Target, a bacterial alpha/beta hydrolase family protein: MRILNIHGYNGSPENSAYKALAKLGHEIISPAFDYENESPDNIMDRLSSIAEEKSPDIIVGTSLGGFYAAVLSAELDIPVITVNPFLMPFLTFPEHIKPLIALFGELSKIKSENVSCIVGSDDEVLGDHTFTKDLLDNQRFRIIDGGKHSGATIPLEEYFGEVIK

Starting minibinder: MSARELIEKFYEMAKGAPKPQGEIYKQIKELLSQDDFDEDELLDLLEKLIKVHRNNYEFLKIIMEMIAEVRR

Modelled complex:
Amino acid sequence: MRILNIHGYNGSPENSAYKALAKLGHEIISPAFDYENESPDNIMDRLSSIAEEKSPDIIVGTSLGGFYAAVLSAELDIPVITVNPFLMPFLTFPEHIKPLIALFGELSKIKSENVSCIVGSDDEVLGDHTFTKDLLDNQRFRIIDGGKHSGATIPLEEYFGEVIK
Amino acid sequence: MSARELIEKFYEMAKGAPKPQGEIYKQIKELLSQDDFDEDELLDLLEKLIKVHRNNYEFLKIIMEMIAEVRR
């Protein structure tokens, strides 16, 4: 499949999700973002342009990239897989608070049939993922006992093999 | 949800709210009653409420739904 991969804050395009998807033999489009210096609206414009040009079958997002992946899925009606997603980034990035609140509003359009989500129970950065579970819960939602924020602690290859046809 | 239903939902949230929060809810209600309100003004008011309700996920879900409705 053709997959749009979105890394997290301080992450790289060749993150744990990228490596797991590559091992499964998928075609991966993995743009690099500088979340500190790019505005949320510019990030969404770049993602929308890539989606229009490349026509990905699935979006995958990690941490902050999980927020943008979910918003993009809600806007484009494309399947999304989120890994330890940071769904309320406006709580941490005050310099972008209003555009992040506006994008957060777009999450209400997300379709449960499009969503797969995997989180670590021991995520030391984002905590208990209670809000994430309340918003994204379905039969594909997975909590990894002892899993942490790093994708290296999450069985991504196994999970992607289960939720990607 | 219609604009009227969103206004009523915000009124229920304003019941028993402390004075500063109650005034913000009233301002949101007034703003949402306009046919062509300024979204940036709405986001300013929502920012103030989010700072108070950051751990209240029911409230955050209502904000999410309201923003989606006003953008349709």
């Amino acid at each position: 499949m053709r997959i749009l991969n979105i890394h997290g804050y301080n992450g790289s395009p060749e993150n744990s999700a990228y490596k797991a998807l590559a091992k499964l033999g998928h075609e991966i489009i993995s743009p690099a973002f500088d979340y500190e210096n790019e505005s949320p609206d510019n990030i969404m414009d770049r993602l929308s342009s890539i989606a229009e040009e490349k026509s990905p079958d699935i979006i995958v997002g990690t941490s902050l990239g999980g927020f943008y992946a979910a918003v993009l899925s809600a806007e484009l009606d494309i399947p999304v897989i989120t890994v330890n997603p940071f769904l309320m980034p406006f709580l941490t990035f005050p310099e972008h608070i209003k555009p992040l609140i506006a994008l957060f509003g777009e999450l209400s359009k997300i379709k449960s049939e499009n969503v797969s989500c995997i989180v670590g129970s021991d995520d030391e950065v984002l905590g208990d993922h209670t809000f994430t579970k309340d918003l994204l819960d379905n039969q594909r939602f997975r909590i990894i006992d002892g899993g942490k924020h790093s994708g290296a602690t999450i069985p991504l290859e196994e999970y992607f093999g289960e939720v990607i046809k | 949800m219609s604009a009227r239903e969103l206004i009523e939902k915000f009124y229920e949230m304003a019941k028993g709210a402390p004075k500063p929060q109650g005034e913000i809810y009233k301002q949101i209600k007034e703003l949402l009653s306009q046919d062509d309100f300024d979204e940036d003004e709405l986001l300013d008011l929502l920012e103030k409420l989010i700072k108070v309700h950051r751990n209240n996920y029911e409230f955050l879900k209502i904000i999410m739904e309201m923003i989606a409705e006003v953008r349709r």

The site is mostly helical. Target residues Phe90, Leu91, Ile97, Ile101, Phe104, Phe131 and Leu135 form a hydrophobic surface, accompanied by the charged Lys98, Glu106, Lys109 and Asp134. The binder faces it with helices 3 and 4. Below, residues numbered up to 72 are the binder's, and those from 88 upward are the target's.

Every structure and outcome here is computed, not measured. Each round mutates the best design so far, called the template, and is compared with it.

## Round 1: Leu60→Arg/Lys61→Tyr

Leu60 packs against Phe104, while Lys61 touches Phe131 and forms a salt bridge with Asp134. The result is a large predicted loss, with no reliable binding pose. Putting a charge against an aromatic ring while removing an ion pair may be responsible.

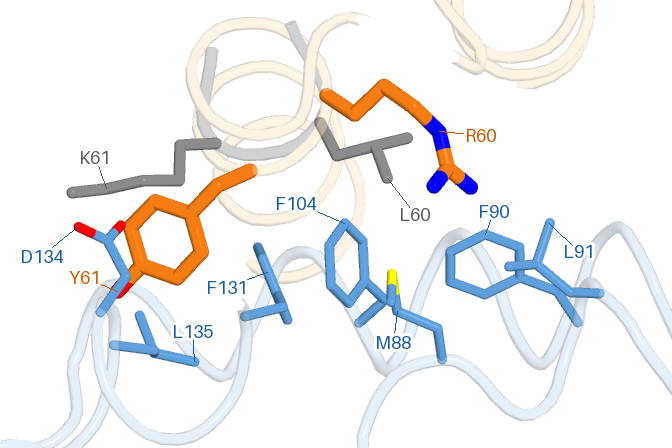
Leu60→Arg/Lys61→Tyr overlaid on the template's pose near Phe104, Phe131 and Asp134, with old side chains gray, new ones orange and target residues blue. Only one of the repeated predictions is pictured each time, with dashes for its possible hydrogen bonds; the description keeps to bonds found in a majority of the models.

## Round 2: Gly16→Lys/Ala68→Asp

Gly16 has no lasting target contact, and Ala68 grazes Gly105, Ser108 and Lys109. Predicted affinity is far lower, and the binder's placement becomes uncertain. Aspartate may be hard to accommodate so near the target helix, though Lys16 could instead disturb the binder itself.

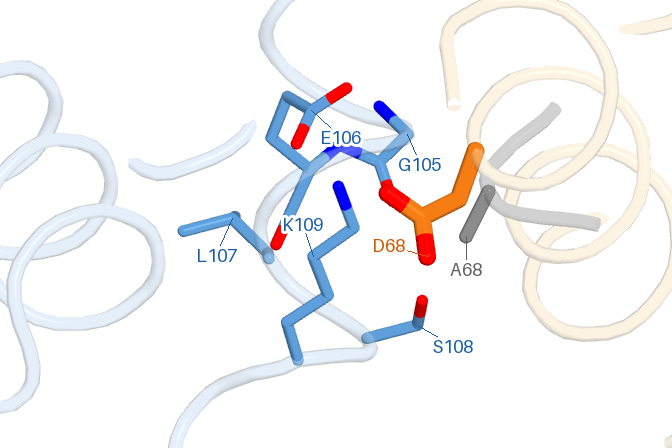
Ala68→Asp overlaid on the template's pose beside Gly105, Ser108 and Lys109.

## Round 3: Leu43→Tyr/Glu47→Phe

Leu43 rests on Lys98, Ile101 and Ala102, and Glu47 on Ile97. The pair brings a large predicted gain and is carried forward.

Tyr43 keeps the leucine's partners, while Phe47 reaches Phe90 and Ile101 as well as Ile97. Nearby, Ile50 gains Phe104, although the Asp44–Lys98 and Lys61–Asp134 salt bridges disappear. An aromatic ring probably suits this nonpolar patch better than a carboxylate, which is costly to strip of water, but neither mutation is tested alone.

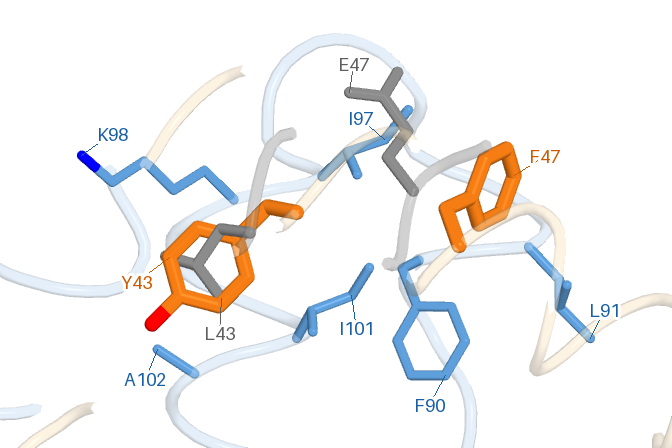
Leu43→Tyr/Glu47→Phe with Phe90, Ile97, Lys98 and Ile101.

## Round 4: Tyr43→Met/Arg54→Lys/Met64→Gln

Tyr43 covers Lys98, Ile101 and Ala102, Arg54 skims Met88 and Leu91, and Met64 lies against Phe104 and Phe131. The modelled interaction gets much weaker.

Met43 retains only Lys98, and Lys54 scarcely reaches Met88. Gln64 hydrogen-bonds to the Phe104 backbone but leaves Phe131. The new bond probably cannot repay the lost hydrophobic packing.

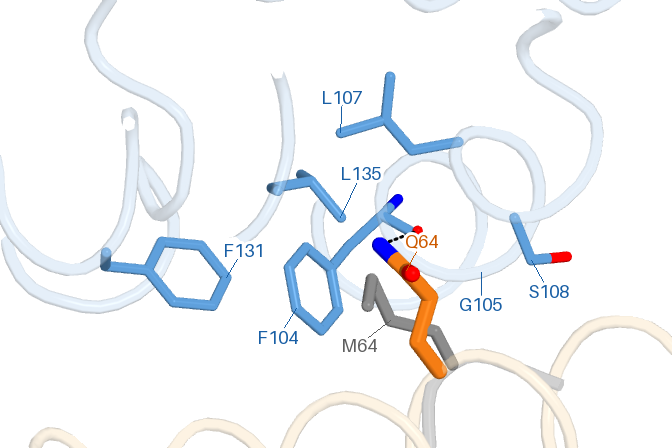
Met64→Gln among Phe104, Leu107, Ser108 and Phe131.

## Round 5: Lys51→Ala/Glu65→Arg

Lys51 only brushes Leu91, and Glu65 only brushes Ser108. This variant is predicted to bind far more weakly.

Both replacements remain just as marginal. Elsewhere, Tyr57 loses Leu135 and Met64 loses Phe131, while Lys61 regains its salt bridge. These shifts do not clearly explain so large a change.

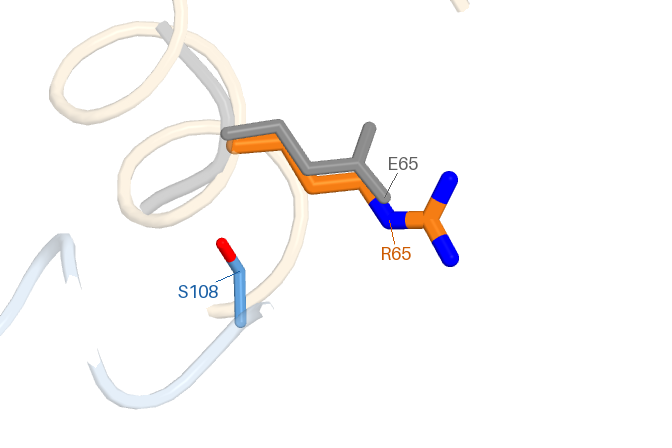
Glu65→Arg beside Ser108.

## Round 6: Leu32→Ala/Tyr57→His/Ala68→Asp

Leu32 makes no stable target contact, Tyr57 lies on Phe131, Asp134 and Leu135, and Ala68 sits at the edge by Lys109. The combination is predicted to be strongly deleterious.

His57 trades Leu135 for Thr130, and Asp68 presses on Gly105 and forms a salt bridge with Lys109. Both variants carrying Asp68 have fared poorly, which casts suspicion on it despite that ion pair. Shortening Leu32 may also loosen the binder's fold.

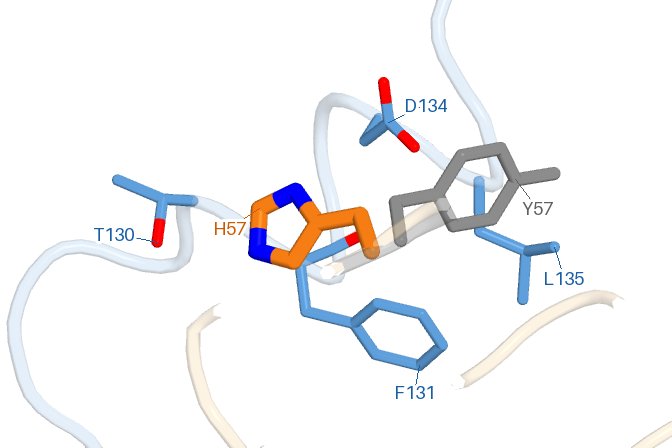
Tyr57→His with Thr130, Phe131, Asp134 and Leu135.

## Round 7: Met64→His/Ala68→Thr/Arg71→Gln

Met64 contacts Phe104 and Phe131, Ala68 lightly meets the target helix, and Arg71 touches Ala102 and pairs with Glu106. A large predicted loss follows, with no dependable pose. Histidine may fit the hydrophobic surface less well than flexible methionine, and glutamine cannot keep the salt bridge.

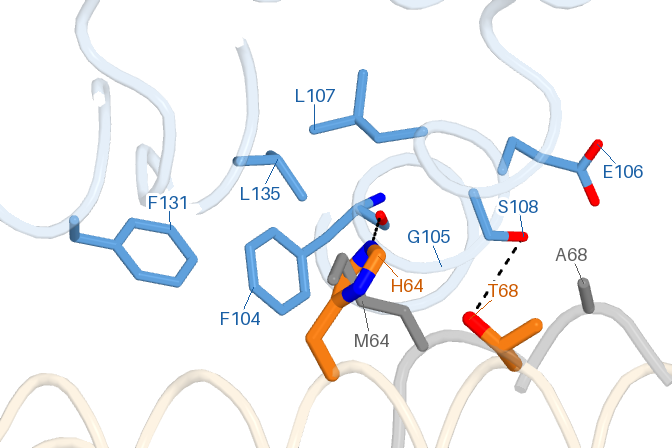
Met64→His/Ala68→Thr near Phe104, Gly105, Ser108 and Phe131.

## Round 8: Lys51→Tyr/Glu65→Phe/Ile67→Met

Lys51 and Glu65 are peripheral, whereas Ile67 sits on Ile101, Ala102 and Gly105. Predicted affinity drops sharply, and no convincing complex emerges. Methionine may fit less snugly than isoleucine, and the new rings may have little to bury against.

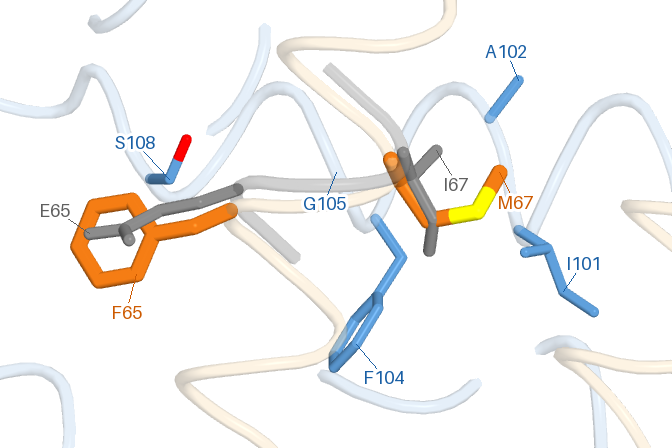
Ile67→Met/Glu65→Phe with Ile101, Ala102, Gly105 and Ser108.

## Round 9: Phe47→His/Arg54→Gln/Arg71→Glu

Phe47 packs against Phe90, Ile97 and Ile101, Arg54 grazes Met88 and Leu91, and Arg71 pairs with Glu106. The modelled interaction becomes far weaker, and the pose is unresolved. Likely causes are a polar ring in the hydrophobic patch and a negative charge facing Glu106.

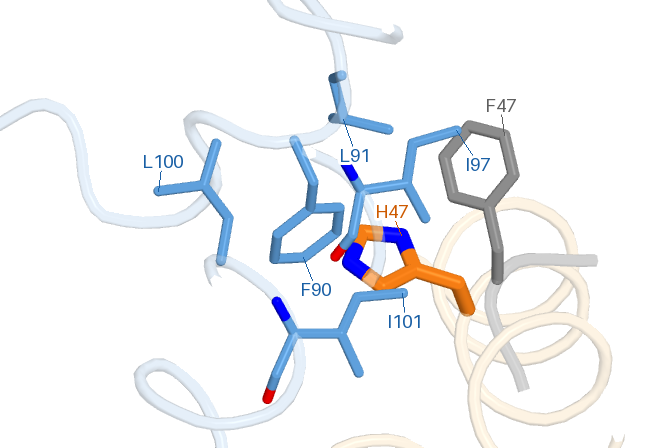
Phe47→His overlaid on the template's pose among Phe90, Ile97 and Ile101.

## Round 10: Gly16→Ile/His53→Ser/Tyr57→His

Gly16 and His53 lack steady target contacts, while Tyr57 touches Phe131, Asp134 and Leu135. This variant is predicted to bind more tightly and becomes the template.

His57 lies against Thr130, Phe131 and Asp134, and hydrogen-bonds to the last. Lys61 now bonds to the Asp134 backbone, and Glu39 reaches Lys98. Histidine may suit this partly polar edge, so the loss in round 6 more likely came from its companions. Ile16 and Ser53 stay off the target but could help indirectly, as isoleucine favors a helix more than glycine does.

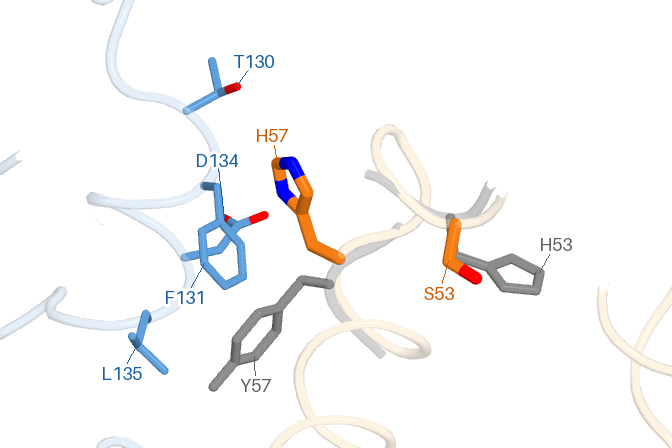
Tyr57→His/His53→Ser with Thr130, Phe131, Asp134 and Leu135.

## Round 11: Lys61→Glu/Ala68→Lys

Lys61 bonds to the Asp134 backbone and packs against Asp134 and Leu135. Ala68 skims the stretch from Gly105 to Lys109. Together the mutations give a large predicted loss.

Glu61 keeps only a faint contact with Leu135, and Lys68 lies against Lys109. Each now shares the charge of a nearby target residue, and repulsion probably outweighs a new Glu65–Ser108 hydrogen bond.

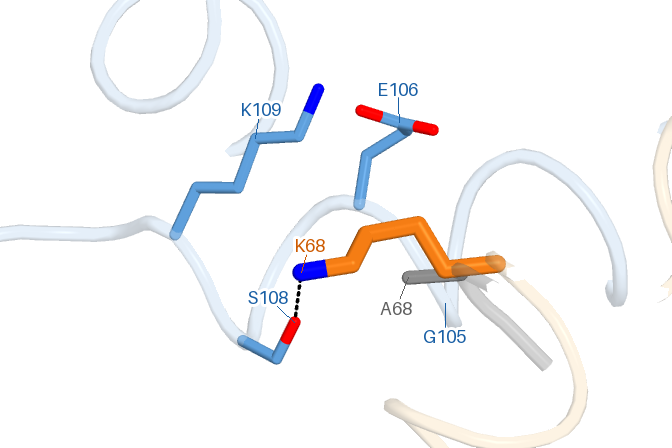
Ala68→Lys beside Gly105, Glu106, Ser108 and Lys109.

## Round 12: Tyr43→Gln/Phe47→His/Met64→Glu

Tyr43 and Phe47 cover the patch around Ile97 and Ile101, and Met64 contacts Phe104, Leu107, Ser108 and Leu135. Predicted affinity is much lower, with no trustworthy pose. All three replacements are more polar, which presumably undermines hydrophobic packing on both helices.

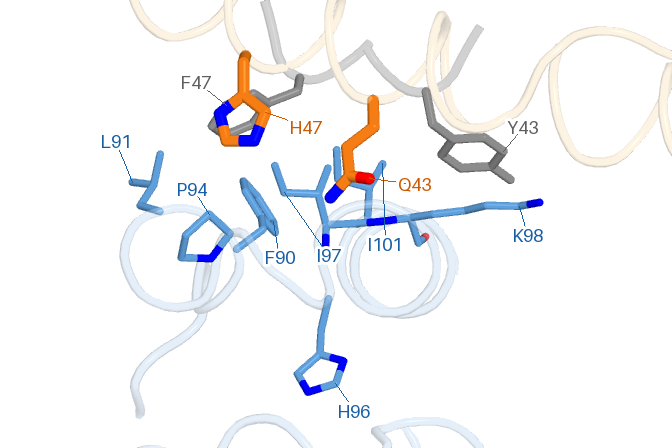
Tyr43→Gln/Phe47→His overlaid on the template's pose near Phe90, Ile97, Lys98 and Ile101.

## Round 13: Asp40→Met/Phe47→His/Met64→Val

Asp40 forms a salt bridge with Lys98, while Phe47 and Met64 occupy the patches around Ile97 and Phe104. The set is predicted to be highly deleterious, and the binder finds no settled position. Valine is nonpolar but may be too short to replace methionine. The removed charge and the recurring His47 are also plausible causes.

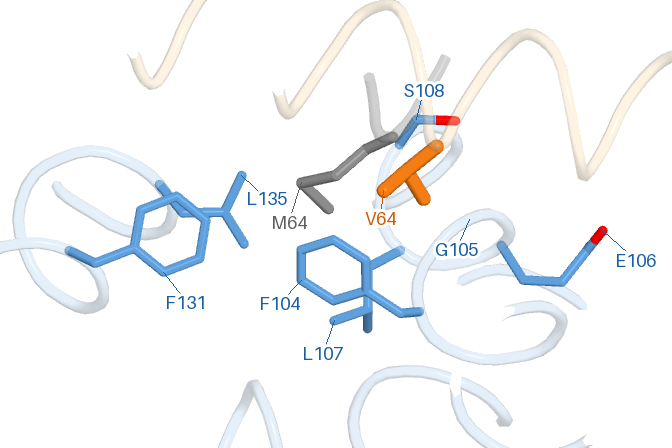
Met64→Val overlaid on the template's pose near Phe104, Leu107 and Leu135.

## Round 14: Lys15→Glu/Ala17→Ser/Arg54→Gln

Lys15 and Ala17 have no persistent target contact, and Arg54 just reaches Leu91. The modelled interaction gets stronger, so all three mutations enter the template.

Gln54 packs against Leu91, while Glu15 and Ser17 remain off the interface. A shorter, neutral side chain may settle more easily on leucine, though the other mutations could contribute. The loss in round 9, which also included Gln54, therefore probably arose from His47 or Glu71.

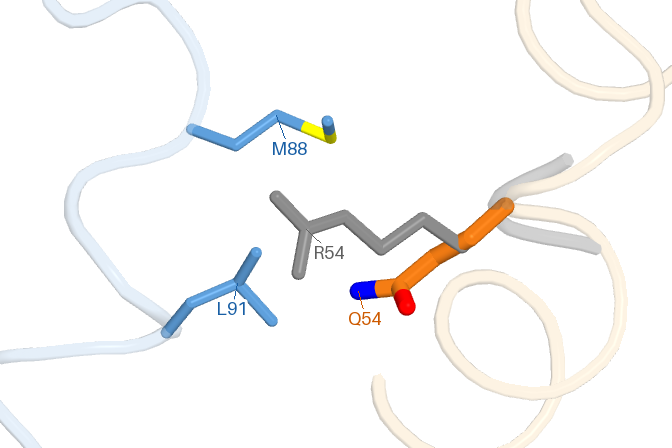
Arg54→Gln beside Met88 and Leu91.

## Round 15: Leu46→Ile/Lys61→His/Glu65→Lys

Leu46 grazes Ile101, Lys61 engages Asp134 and Leu135, and Glu65 brushes Ser108. The variant is predicted to bind much more weakly.

Ile46 packs against Ile101, and Lys65 stays marginal. His61 hydrogen-bonds to Asp134, but the lysine's backbone bond and the His57–Asp134 bond both vanish. Disruption around Asp134 may explain the loss, although every replacement of Glu65 has also appeared in a poorer variant.

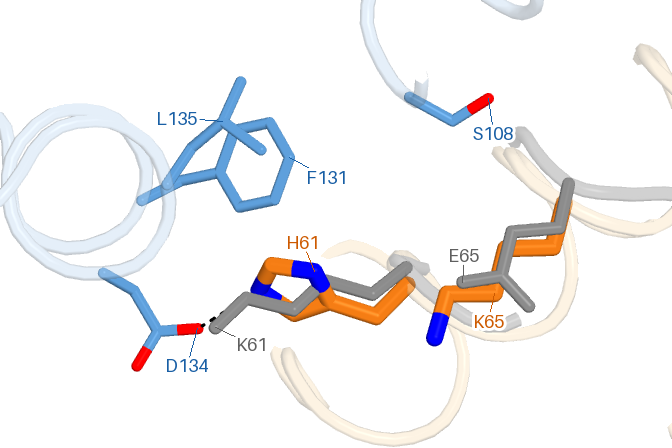
Lys61→His/Glu65→Lys with Ser108, Asp134 and Leu135.

## Round 16: Asn55→Gly/Ile67→Val

Asn55 sits in a loop without steady target contact, and Ile67 rests on Ile101 and Gly105. The pair is predicted to be about neutral, and the template is unchanged.

Val67 keeps both partners, and Ala68 moves onto Gly105. The smaller branched side chain apparently does much the same job.

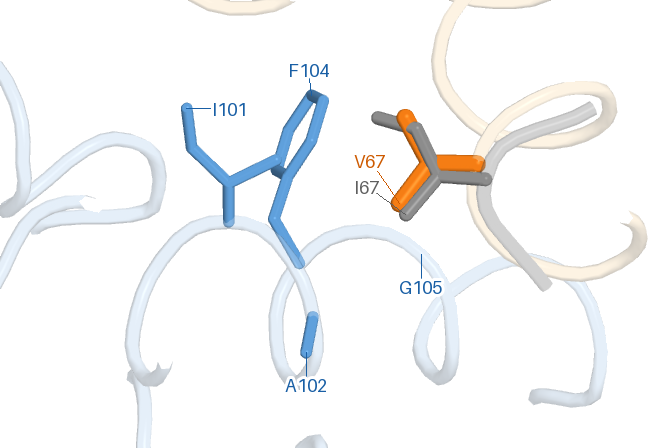
Ile67→Val with Ile101, Ala102, Phe104 and Gly105.

## What the predictions favor

The best design combines the mutations of rounds 3, 10 and 14. It has a confidently modelled interface and is predicted to bind far more tightly than the start.

Final sequence: MSARELIEKFYEMAEISPKPQGEIYKQIKELLSQDDFDEDELYDLLFKLIKVSQNNHEFLKIIMEMIAEVRR

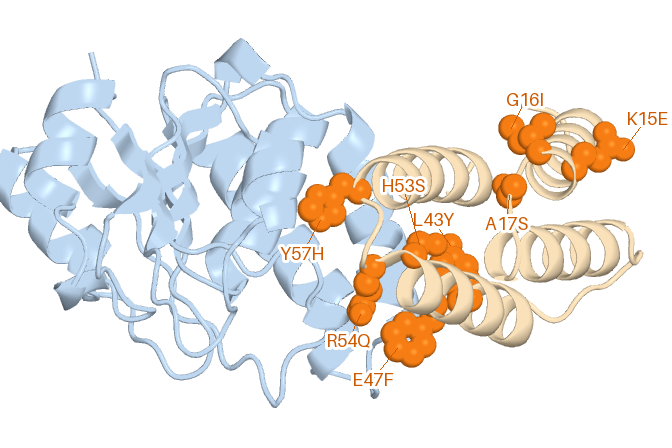
The final complex, with the target pale blue, the binder pale orange and side chains that differ from the start as orange spheres.

The predictions favor a hydrophobic center. On helix 3, aromatic Tyr43 and Phe47 join Ile50 to cover the target's Phe90, Leu91, Ile97, Ile101 and Phe104. On helix 4, Leu60 meets Phe131, and a long, flexible methionine at 64 spans Phe104, Leu107, Phe131 and Leu135. Position 67 accepts isoleucine or valine.

At the edges, they favor polar residues matched to their neighbors: His57 and Lys61 hydrogen-bonding to Asp134, an acid such as Glu39 by Lys98, neutral Gln54 on Leu91, and a small alanine at 68.

They disfavor polar replacements at 47, 60 and 64, acids facing Asp134 or Glu106, larger side chains at 68, and changes to Lys51 or Glu65. A new salt bridge or hydrogen bond does not guarantee a predicted gain. Because these mutations all came in groups, each single-position preference remains an inference.